A tyrosine stood in the strands at the heart of the binding site, with a leucine and a proline nearby and acidic residues around the edge. It belonged to the target, a YhcH/YjgK/YiaL family protein from Aquimarina, and the binder was a nanobody of 125 residues. All structures and outcomes described here were computed predictions, untested by experiment.

Target sequence: MIIDTLDNANFYKTLSANIETAINYLKSTDLQSLELGKHEIDGNKVFALLLNYETQNEFKDKWEAHRKYLDIHYIIEGNERIAVANILDMNPITEYEKNEDFQLFKGKGAKLYLRKNDFIILGPNDVHQPGICFDDAVSEVRKIVIKAMI

Starting nanobody: QVQLVESGGGSVQAGGSLRLSCAASGKKVYNYPMGWFRQAPGKEREGVAALRNYTGYTYYADSVKGRFTVSLDNAKNTVYLQMNSLKPEDTALYYCAARSFPFLSITGEEDYNYWGQGTQVTVSA

Here is the predicted structure of the unmutated complex.
């Protein structure tokens, strides 16, 4: 798991070619004008999901992890908490779903603050729950999630 | 808040076709997974089809694969279920449902927060 700001993102380009492609896209694209939904960056290797949603209270049993893609979450507008834990500390509650690349878990973890221009990179061992509100206060978030094939 | 209104139900002979519509208001359905469910008399409600609009991923129950197609019209904020080659066993009350949150699996009924009133489909032999 890597949490940082977009200004520092160049440090992480050497992790993989697909992460470099993702970081270049974040730095070079007018994200404010981007339409909601899926945007291909490099076929099925790298693609973006532009989302606008409301934050909500944490669920104990709605944590997820991925096996095929890394997640890169970047906050365009608003803020949220994201809960993160190592997969070794979590209890799976479903089998891995190959078609959508996820598995559900229950447990506890650290809650990280994400605000405008923050990003987080989540690997296969980073079980997470995004979109958690502050003090039960629902707010809107505009976010891009880049899926980078491992 | 999301409100969902189904339409397009009715009676049809076996082998016929119907197209169900689910008009949404309050929020853009593009950001949320949508599902079609059905309940036959005396049976439990079952998932029929689902769509994660923002990725384009679709799910179909085995009993309807190749016959039913789910689709989205963003301009009308409406989800469709095209039902072809209908059978008497497709007779049911059909519900449209939406998630309140964009993440998580699209196949679990318990994760759907908003439900329409349902539209009746009757397929005669």
């Amino acid at each position: 798991m890597i949490i940082d700001t977009l200004d520092n993102a160049n440090f992480y380009k050497t992790l993989s070619a697909n992460i470099e492609t993702a970081i270049n896209y974040l730095k070079s694209t007018d994200l404010q004008s981007l339409e909601l939904g899926k945007h291909e960056i490099d076929g099925n290797k790298v693609f973006a999901l532009l989302l606008n949603y409301e934050t909500q209270n944490e669920f104990k049993d709605k944590w997820e992890a991925h096996r095929k893609y890394l997640d890169i979450h970047y906050i365009i507008e608003g803020n949220e908490r994201i809960a993160v834990a190592n997969i070794l500390d979590m209890n799976p509650i479903t089998e891995y779903e190959k078609n959508e690349d996820f598995q559900l878990f229950k447990g506890k973890g650290a809650k990280l603050y994400l605000r405008k221009n923050d990003f987080i990179i989540l690997g296969p061992n980073d079980v997470h729950q995004p979109g958690i509100c502050f003090d039960d206060a629902v707010s809107e978030v505009r976010k891009i999630v880049i899926k980078a094939m491992i | 808040q999301v409100q969902l209104v189904e339409s397009g139900g009715g009676s049809v002979q076996a082998g016929g076709s119907l197209r169900l519509s689910c008009a949404a208001s309050g929020k853009k359905v593009y950001n949320y997974p949508m599902g079609w469910f059905r309940q036959a008399p005396g049976k439990e409600r079952e998932g029929v089809a689902a769509l994660r609009n923002y990725t384009g991923y679709t799910y179909y129950a085995d009993s309807v694969k190749g016959r039913f197609t789910v689709s989205l019209d963003n301009a009308k904020n409406t989800v469709y279920l095209q039902m072809n080659s209908l059978k008497p066993e497709d007779t049911a009350l059909y519900y449209c449902a939406a998630r309140s949150f964009p993440f998580l699996s699209i196949t679990g009924e318990e994760d759907y927060n908003y439900w329409g009133q349902g539209t009746q489909v009757t397929v005669s032999a």

Residues were numbered sequentially along each chain, without an antibody scheme. In the starting model, the binder's CDR3 laid F101, P102 and F103 against the target's Y53. From CDR2, R52 formed a salt bridge with the target's E100, while CDR1 lay near the target's L36 and N52. Each variant was made from the current lead, initially this design, and compared with it.

## Positions 30, 54 and 105

With Y30→K/Y54→L/S105→G, the binder was predicted to bind more readily, and this variant became the current lead. In CDR1, Y30 had rested on the target's L36, which lysine only grazed. In CDR2, leucine kept contact with the target's L51 but lost a backbone hydrogen bond to K38. In CDR3, glycine gave up close packing on the target's F102, while the neighbouring I106 gained a backbone hydrogen bond to the target's E100. No single mutation could be credited.

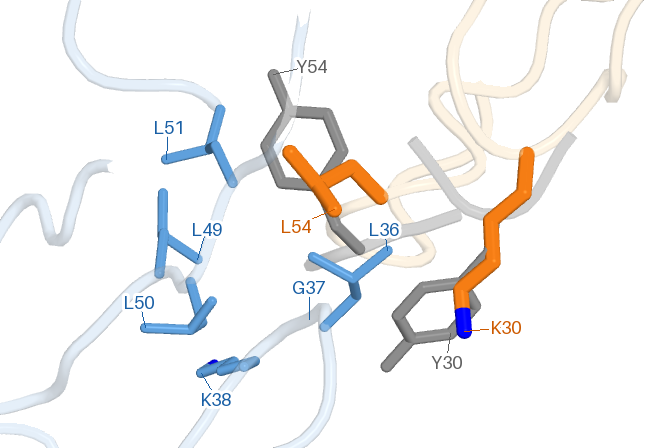
Y54→L and Y30→K near the target's L36, K38, L49 and L51, with old side chains gray, new ones orange and target residues blue. Dashes in these pictures mark polar contacts in a single prediction; the text follows the consensus of the predictions, so the two can differ.

## Position 104

With L104→G, the modelled binder held the target more firmly, and the mutation was carried forward. This CDR3 leucine had lain against the target's K62, E64 and L104, whereas glycine made a backbone hydrogen bond to E64. The binder's F103 now reached the target's H73, F101 regained Y53, and Y32 bonded to the backbone of N52. Removing the side chain probably let the loop settle closer, outweighing lost salt bridges from the binder's K27 and D111.

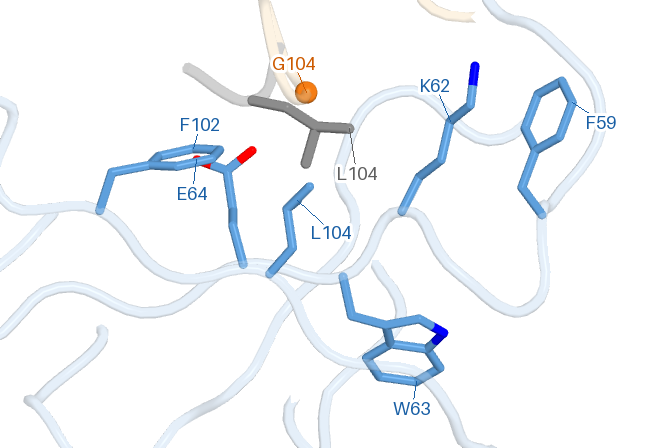
L104→G beside the target's K62, E64, F102 and L104.

## Position 106

With I106→R, the predicted grip was far worse, and the mutation was discarded. The CDR3 isoleucine had only brushed the target's E100, and arginine found no steady partner despite that nearby negative charge. New salt bridges elsewhere, including one from the binder's D111 to the target's K62, did not compensate. The contacts left the size of the loss unexplained.

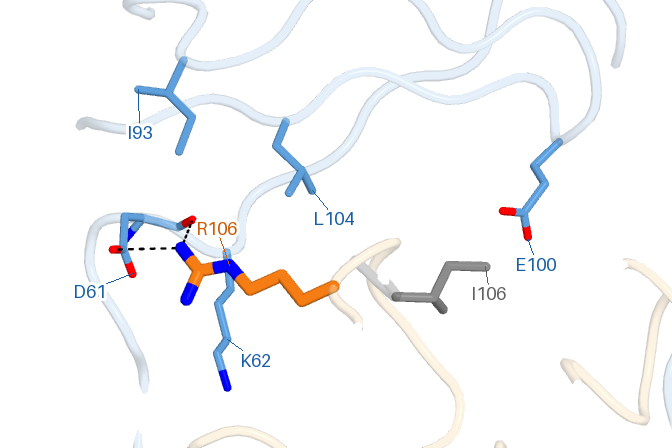
I106→R near the target's D61, K62 and E100.

## Position 104 with arginine

Given G104→R, the binder was expected to bind far less readily, so glycine stayed. Arginine lay on the target's F102 and L104 and bonded to the backbone of E100, replacing the bond to E64. However, the binder's F103 lost the target's H73 and V145, and Y32 lost N52. Like the original leucine, a large side chain here seemed to keep F103 from seating fully.

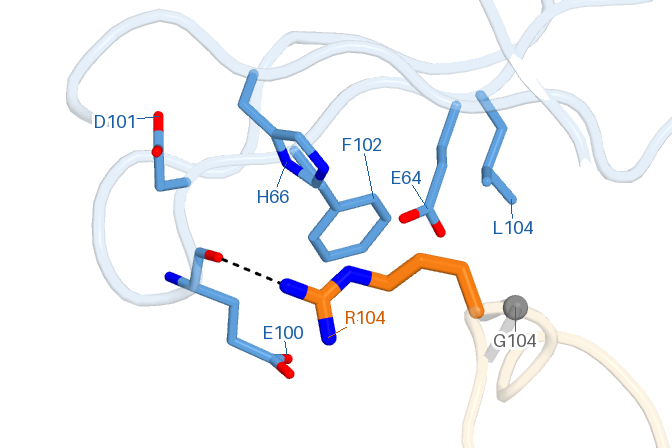
G104→R among the target's E64, E100, F102 and L104.

## Position 53

With N53→R, the binder held the target more firmly in the prediction, and this variant became the current lead. Neither residue at this CDR2 position touched the target steadily. The binder's L54 also left the target's L49 and L51, and N31 left L36, so the contacts did not explain the gain. Greater attraction to the site's acidic residues was one possibility.

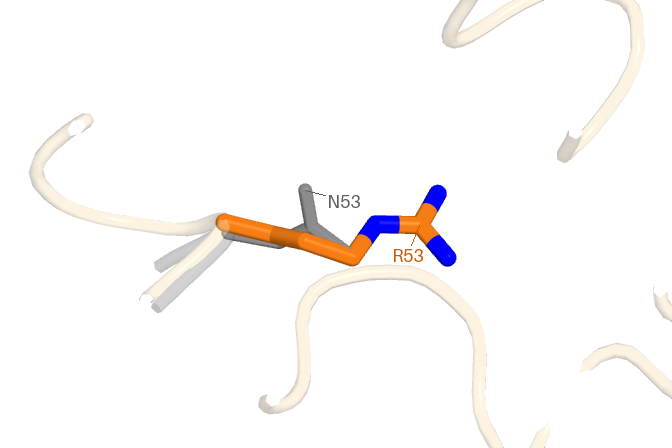
N53→R, with no target residue close enough to be drawn.

## Position 57

With Y57→F, the computed grip was about the same, and the lead kept its tyrosine. Both CDR2 rings lay against the target's loop residues E97, N99 and E100. The ring therefore appeared to supply the contact, with little help from the hydroxyl group.

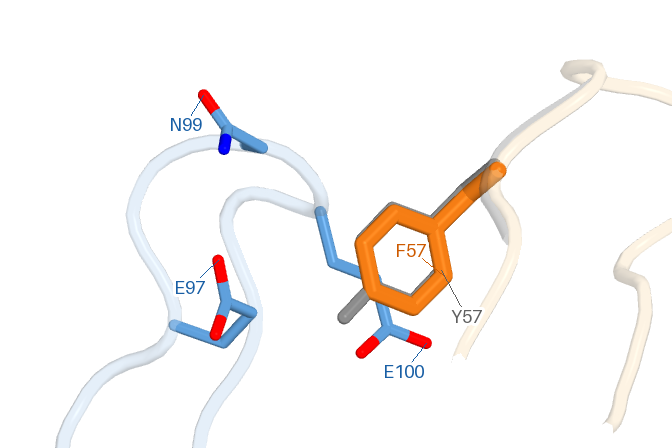
Y57→F against the target's E97, N99 and E100.

## Position 52 with leucine

Carrying R52→L, the binder was predicted to bind far less readily, and arginine was retained. It had rested on the target's E100 and F102 while pairing its charge with E100. Leucine, shorter and uncharged, made no lasting contact, and the binder's E110 lost its backbone hydrogen bond to the target's K62. Hydrophobicity apparently could not replace reach and charge.

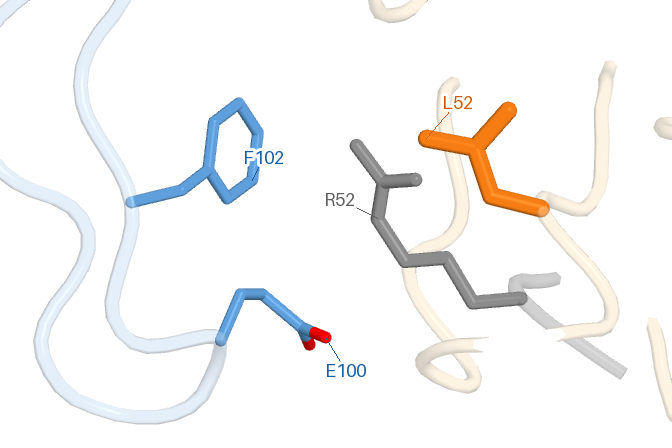
R52→L beside the target's E100 and F102.

## Position 101

With F101→N, the modelled hold was far weaker, and the lead was unchanged. The CDR3 phenylalanine had covered the target's Y53, Q56 and G131. Asparagine made hydrogen bonds to Q56 and the backbones of E54 and G131, but left Y53, and the binder's F103 lost the target's H73 and V145. Polar groups trade bonds to water for those they make on binding, so these were probably a poor exchange for burying a ring.

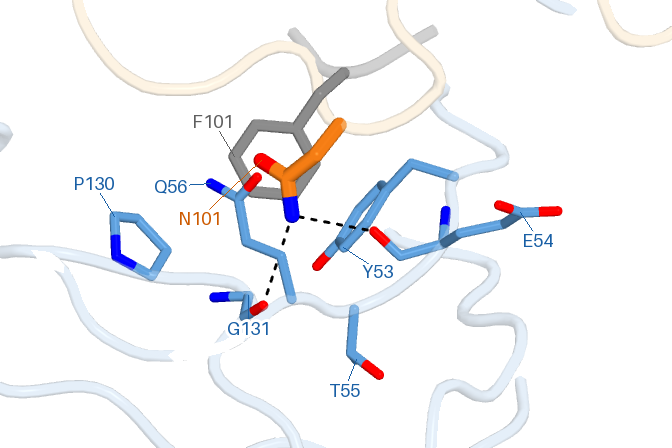
F101→N among the target's Y53, E54, Q56 and G131.

## Positions 103, 104 and 110

With F103→Y/G104→N/E110→Y, all in CDR3, the binder was predicted to grip far worse, and the variant was dropped. No reliable bound arrangement emerged, so new contacts could not be read. In the lead, F103 had nestled among the target's L51, Y53, H73, P130 and V145, while G104 and E110 made backbone hydrogen bonds to E64 and K62. A hydroxyl in that largely nonpolar pocket or added bulk at position 104 might have been responsible, but the effects were inseparable.

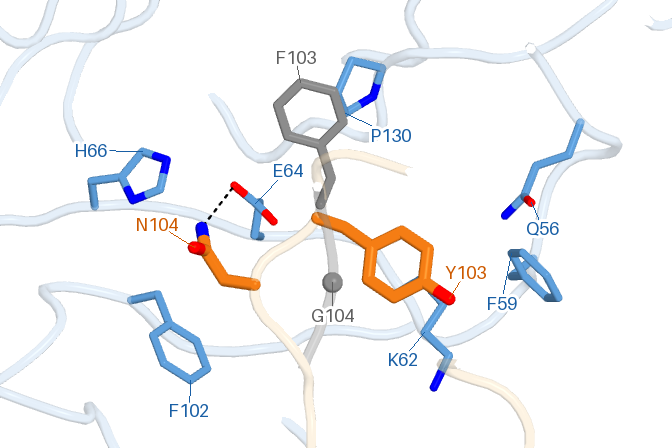
F103→Y and G104→N near the target's K62, E64, F102 and P130.

## Positions 33, 53 and 54

With P33→V/R53→Y/L54→I, predicted binding fell sharply, and none was kept. The binder's positions 33, in CDR1, and 53 had no steady contact before or after. Isoleucine extended position 54 from the target's G37 to K38 and L49, but the binder's Y32 lost the target's N52 and Y57 lost E97. Removing a proline and a positive charge may have mattered indirectly, though no one mutation could be blamed.

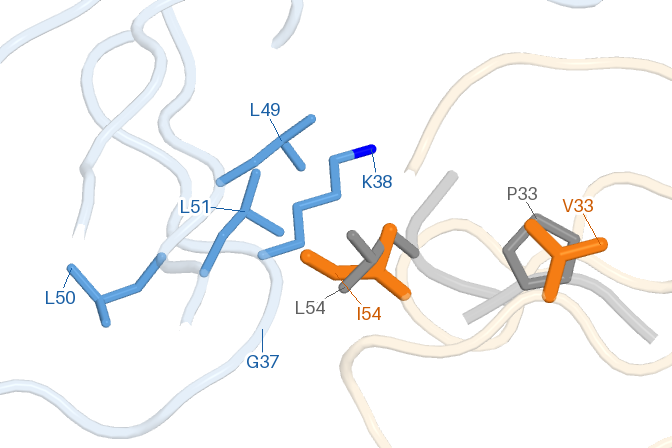
L54→I and P33→V, shown with the target's G37, K38, L49 and L51.

## Positions 32, 54 and 110

With Y32→M/L54→Y/E110→D, the binder held the target far less firmly in the model, and the lead stood. Methionine lacked the hydroxyl to continue the CDR1 tyrosine's bond to the target's N52 backbone, and the shorter aspartate lost the bond to K62. Tyrosine at position 54 returned to the target's L49 and L51. That packing apparently failed to offset the lost bonds, although the mutations were not tested separately.

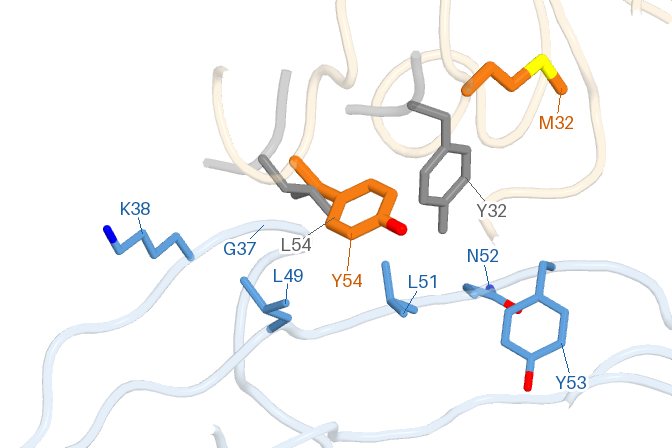
L54→Y and Y32→M near the target's L49, L51 and N52.

## Position 52 with glycine

With R52→G, the expected grip was far worse, and the mutation was set aside. Without a side chain, this position lost both the target's E100 and F102. The binder's E110 exchanged its backbone bond to the target's K62 for a salt bridge, but also came close to the like-charged D61. A second bridge to K62, from the binder's D111, did not make up the loss.

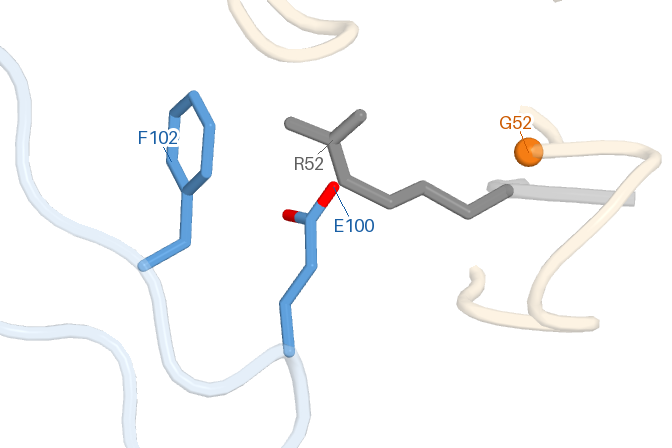
R52→G beside the target's E100 and F102.

## Position 52 with serine

Bearing R52→S, the binder was computed to bind far less readily, and arginine again remained. Serine made no steady contact with the target's E100 or F102, and the backbone bond from the binder's E110 to the target's K62 disappeared. That a small polar residue fared like leucine and glycine suggested a need for arginine's length and charge.

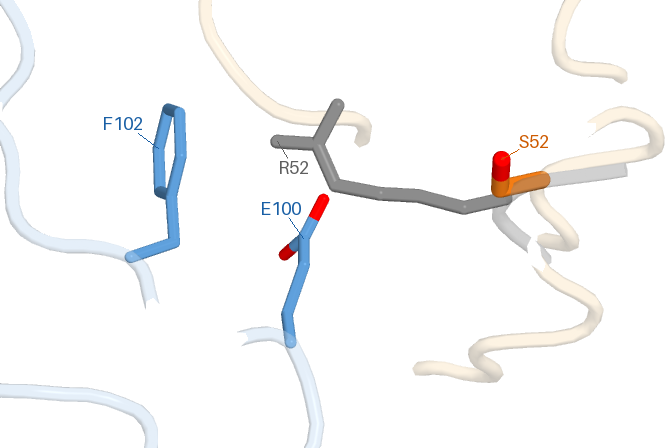
R52→S near the target's E100 and F102.

## Positions 32, 52 and 102

With Y32→K/R52→Y/P102→V, the predicted hold was far weaker, and the variant was not kept. Lysine only skimmed the target's N52 and Y53, and tyrosine at position 52 lost the salt bridge to E100. Valine preserved the CDR3 proline's contacts with the target's L51 and Y53, but the binder's F101 slipped off Y53 and G131. Losing R52 could have sufficed, given the single mutations there, so valine's own effect remained unknown.

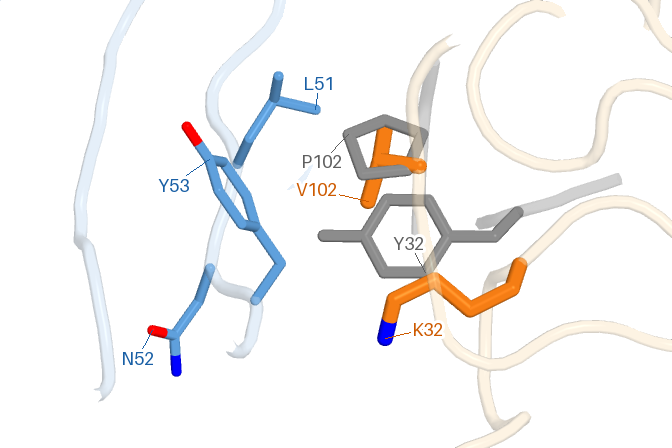
P102→V and Y32→K against the target's L51, N52 and Y53.

## Position 102 with methionine

With P102→M, the modelled binder gripped far worse, and proline stayed. Methionine touched the target's Y53 but no longer L51. The binder's F101 also lost the target's Y53, Y32 lost N52, and Y57 lost E97. Changes across all three CDRs suggested that proline's rigid ring had helped position the whole binding face.

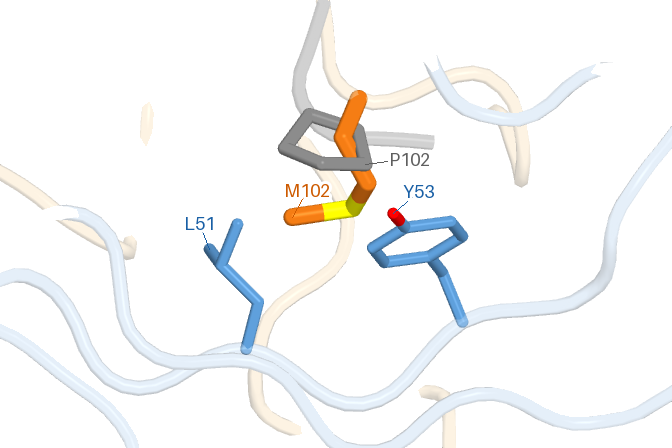
P102→M beside the target's L51 and Y53.

## Position 102 with isoleucine

With P102→I, the binder was predicted to bind less readily, and the lead was retained. Isoleucine kept both the target's L51 and Y53, which may explain why the loss was smaller than with methionine. Nevertheless, the binder shifted on the target, its F101 moving from the target's Y53 to F59 and K62. Every replacement of this proline had pulled F101 off that tyrosine, consistent with a role in shaping the loop.

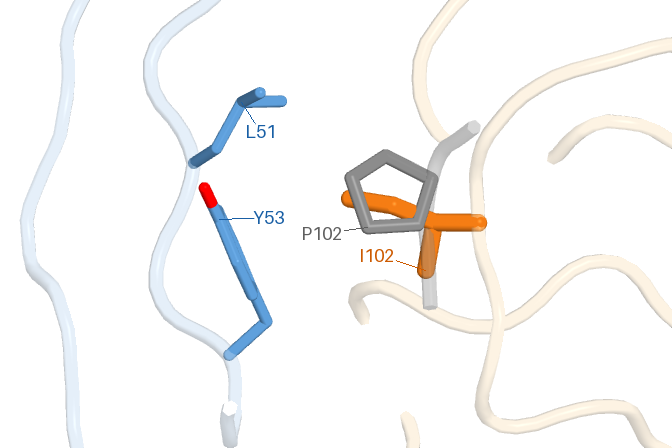
P102→I against the target's L51 and Y53.

## What the predictions favored

The best design carried Y30→K/N53→R/Y54→L/L104→G/S105→G. It was predicted to bind far better than the starting nanobody, with a confidently modelled interface.

Final nanobody: QVQLVESGGGSVQAGGSLRLSCAASGKKVKNYPMGWFRQAPGKEREGVAALRRLTGYTYYADSVKGRFTVSLDNAKNTVYLQMNSLKPEDTALYYCAARSFPFGGITGEEDYNYWGQGTQVTVSA

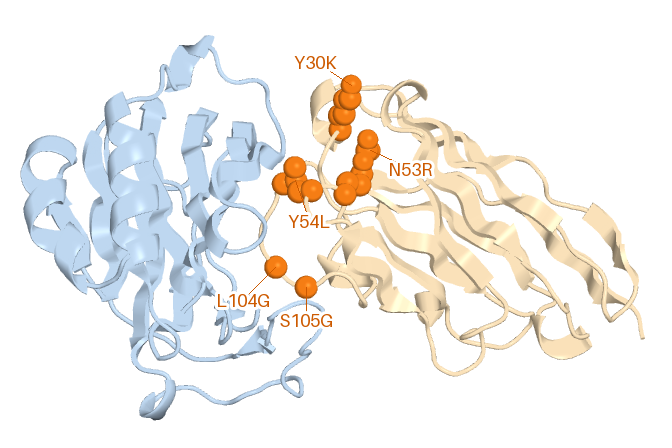
The final complex, with the target pale blue, the binder pale orange and side chains that differ from the start as orange spheres.

The predictions favored a compact hydrophobic CDR3 tip around the target's Y53: an aromatic ring at binder position 101, proline at 102, and phenylalanine at 103 reaching the target's L51, H73, P130 and V145. Glycine at 104 suited a close backbone approach to the target's E64. In CDR2, the target's E100 called for arginine at 52, and its E97–E100 loop accepted either tyrosine or phenylalanine at 57. Arginine was also preferred to asparagine at 53, without direct contact. The binder's Y32 and E110 supplied hydrogen bonds to the target's N52 and K62, though neither was mutated alone.

The models disfavored replacing the binder's R52 or P102, putting a small polar residue at 101, adding bulk at 104, or placing arginine at 106. Extra salt bridges at the rim, to the target's K62 or E140, recurred in variants predicted to bind much worse and were no substitute for a well-seated CDR3 and the arginine paired with the target's E100.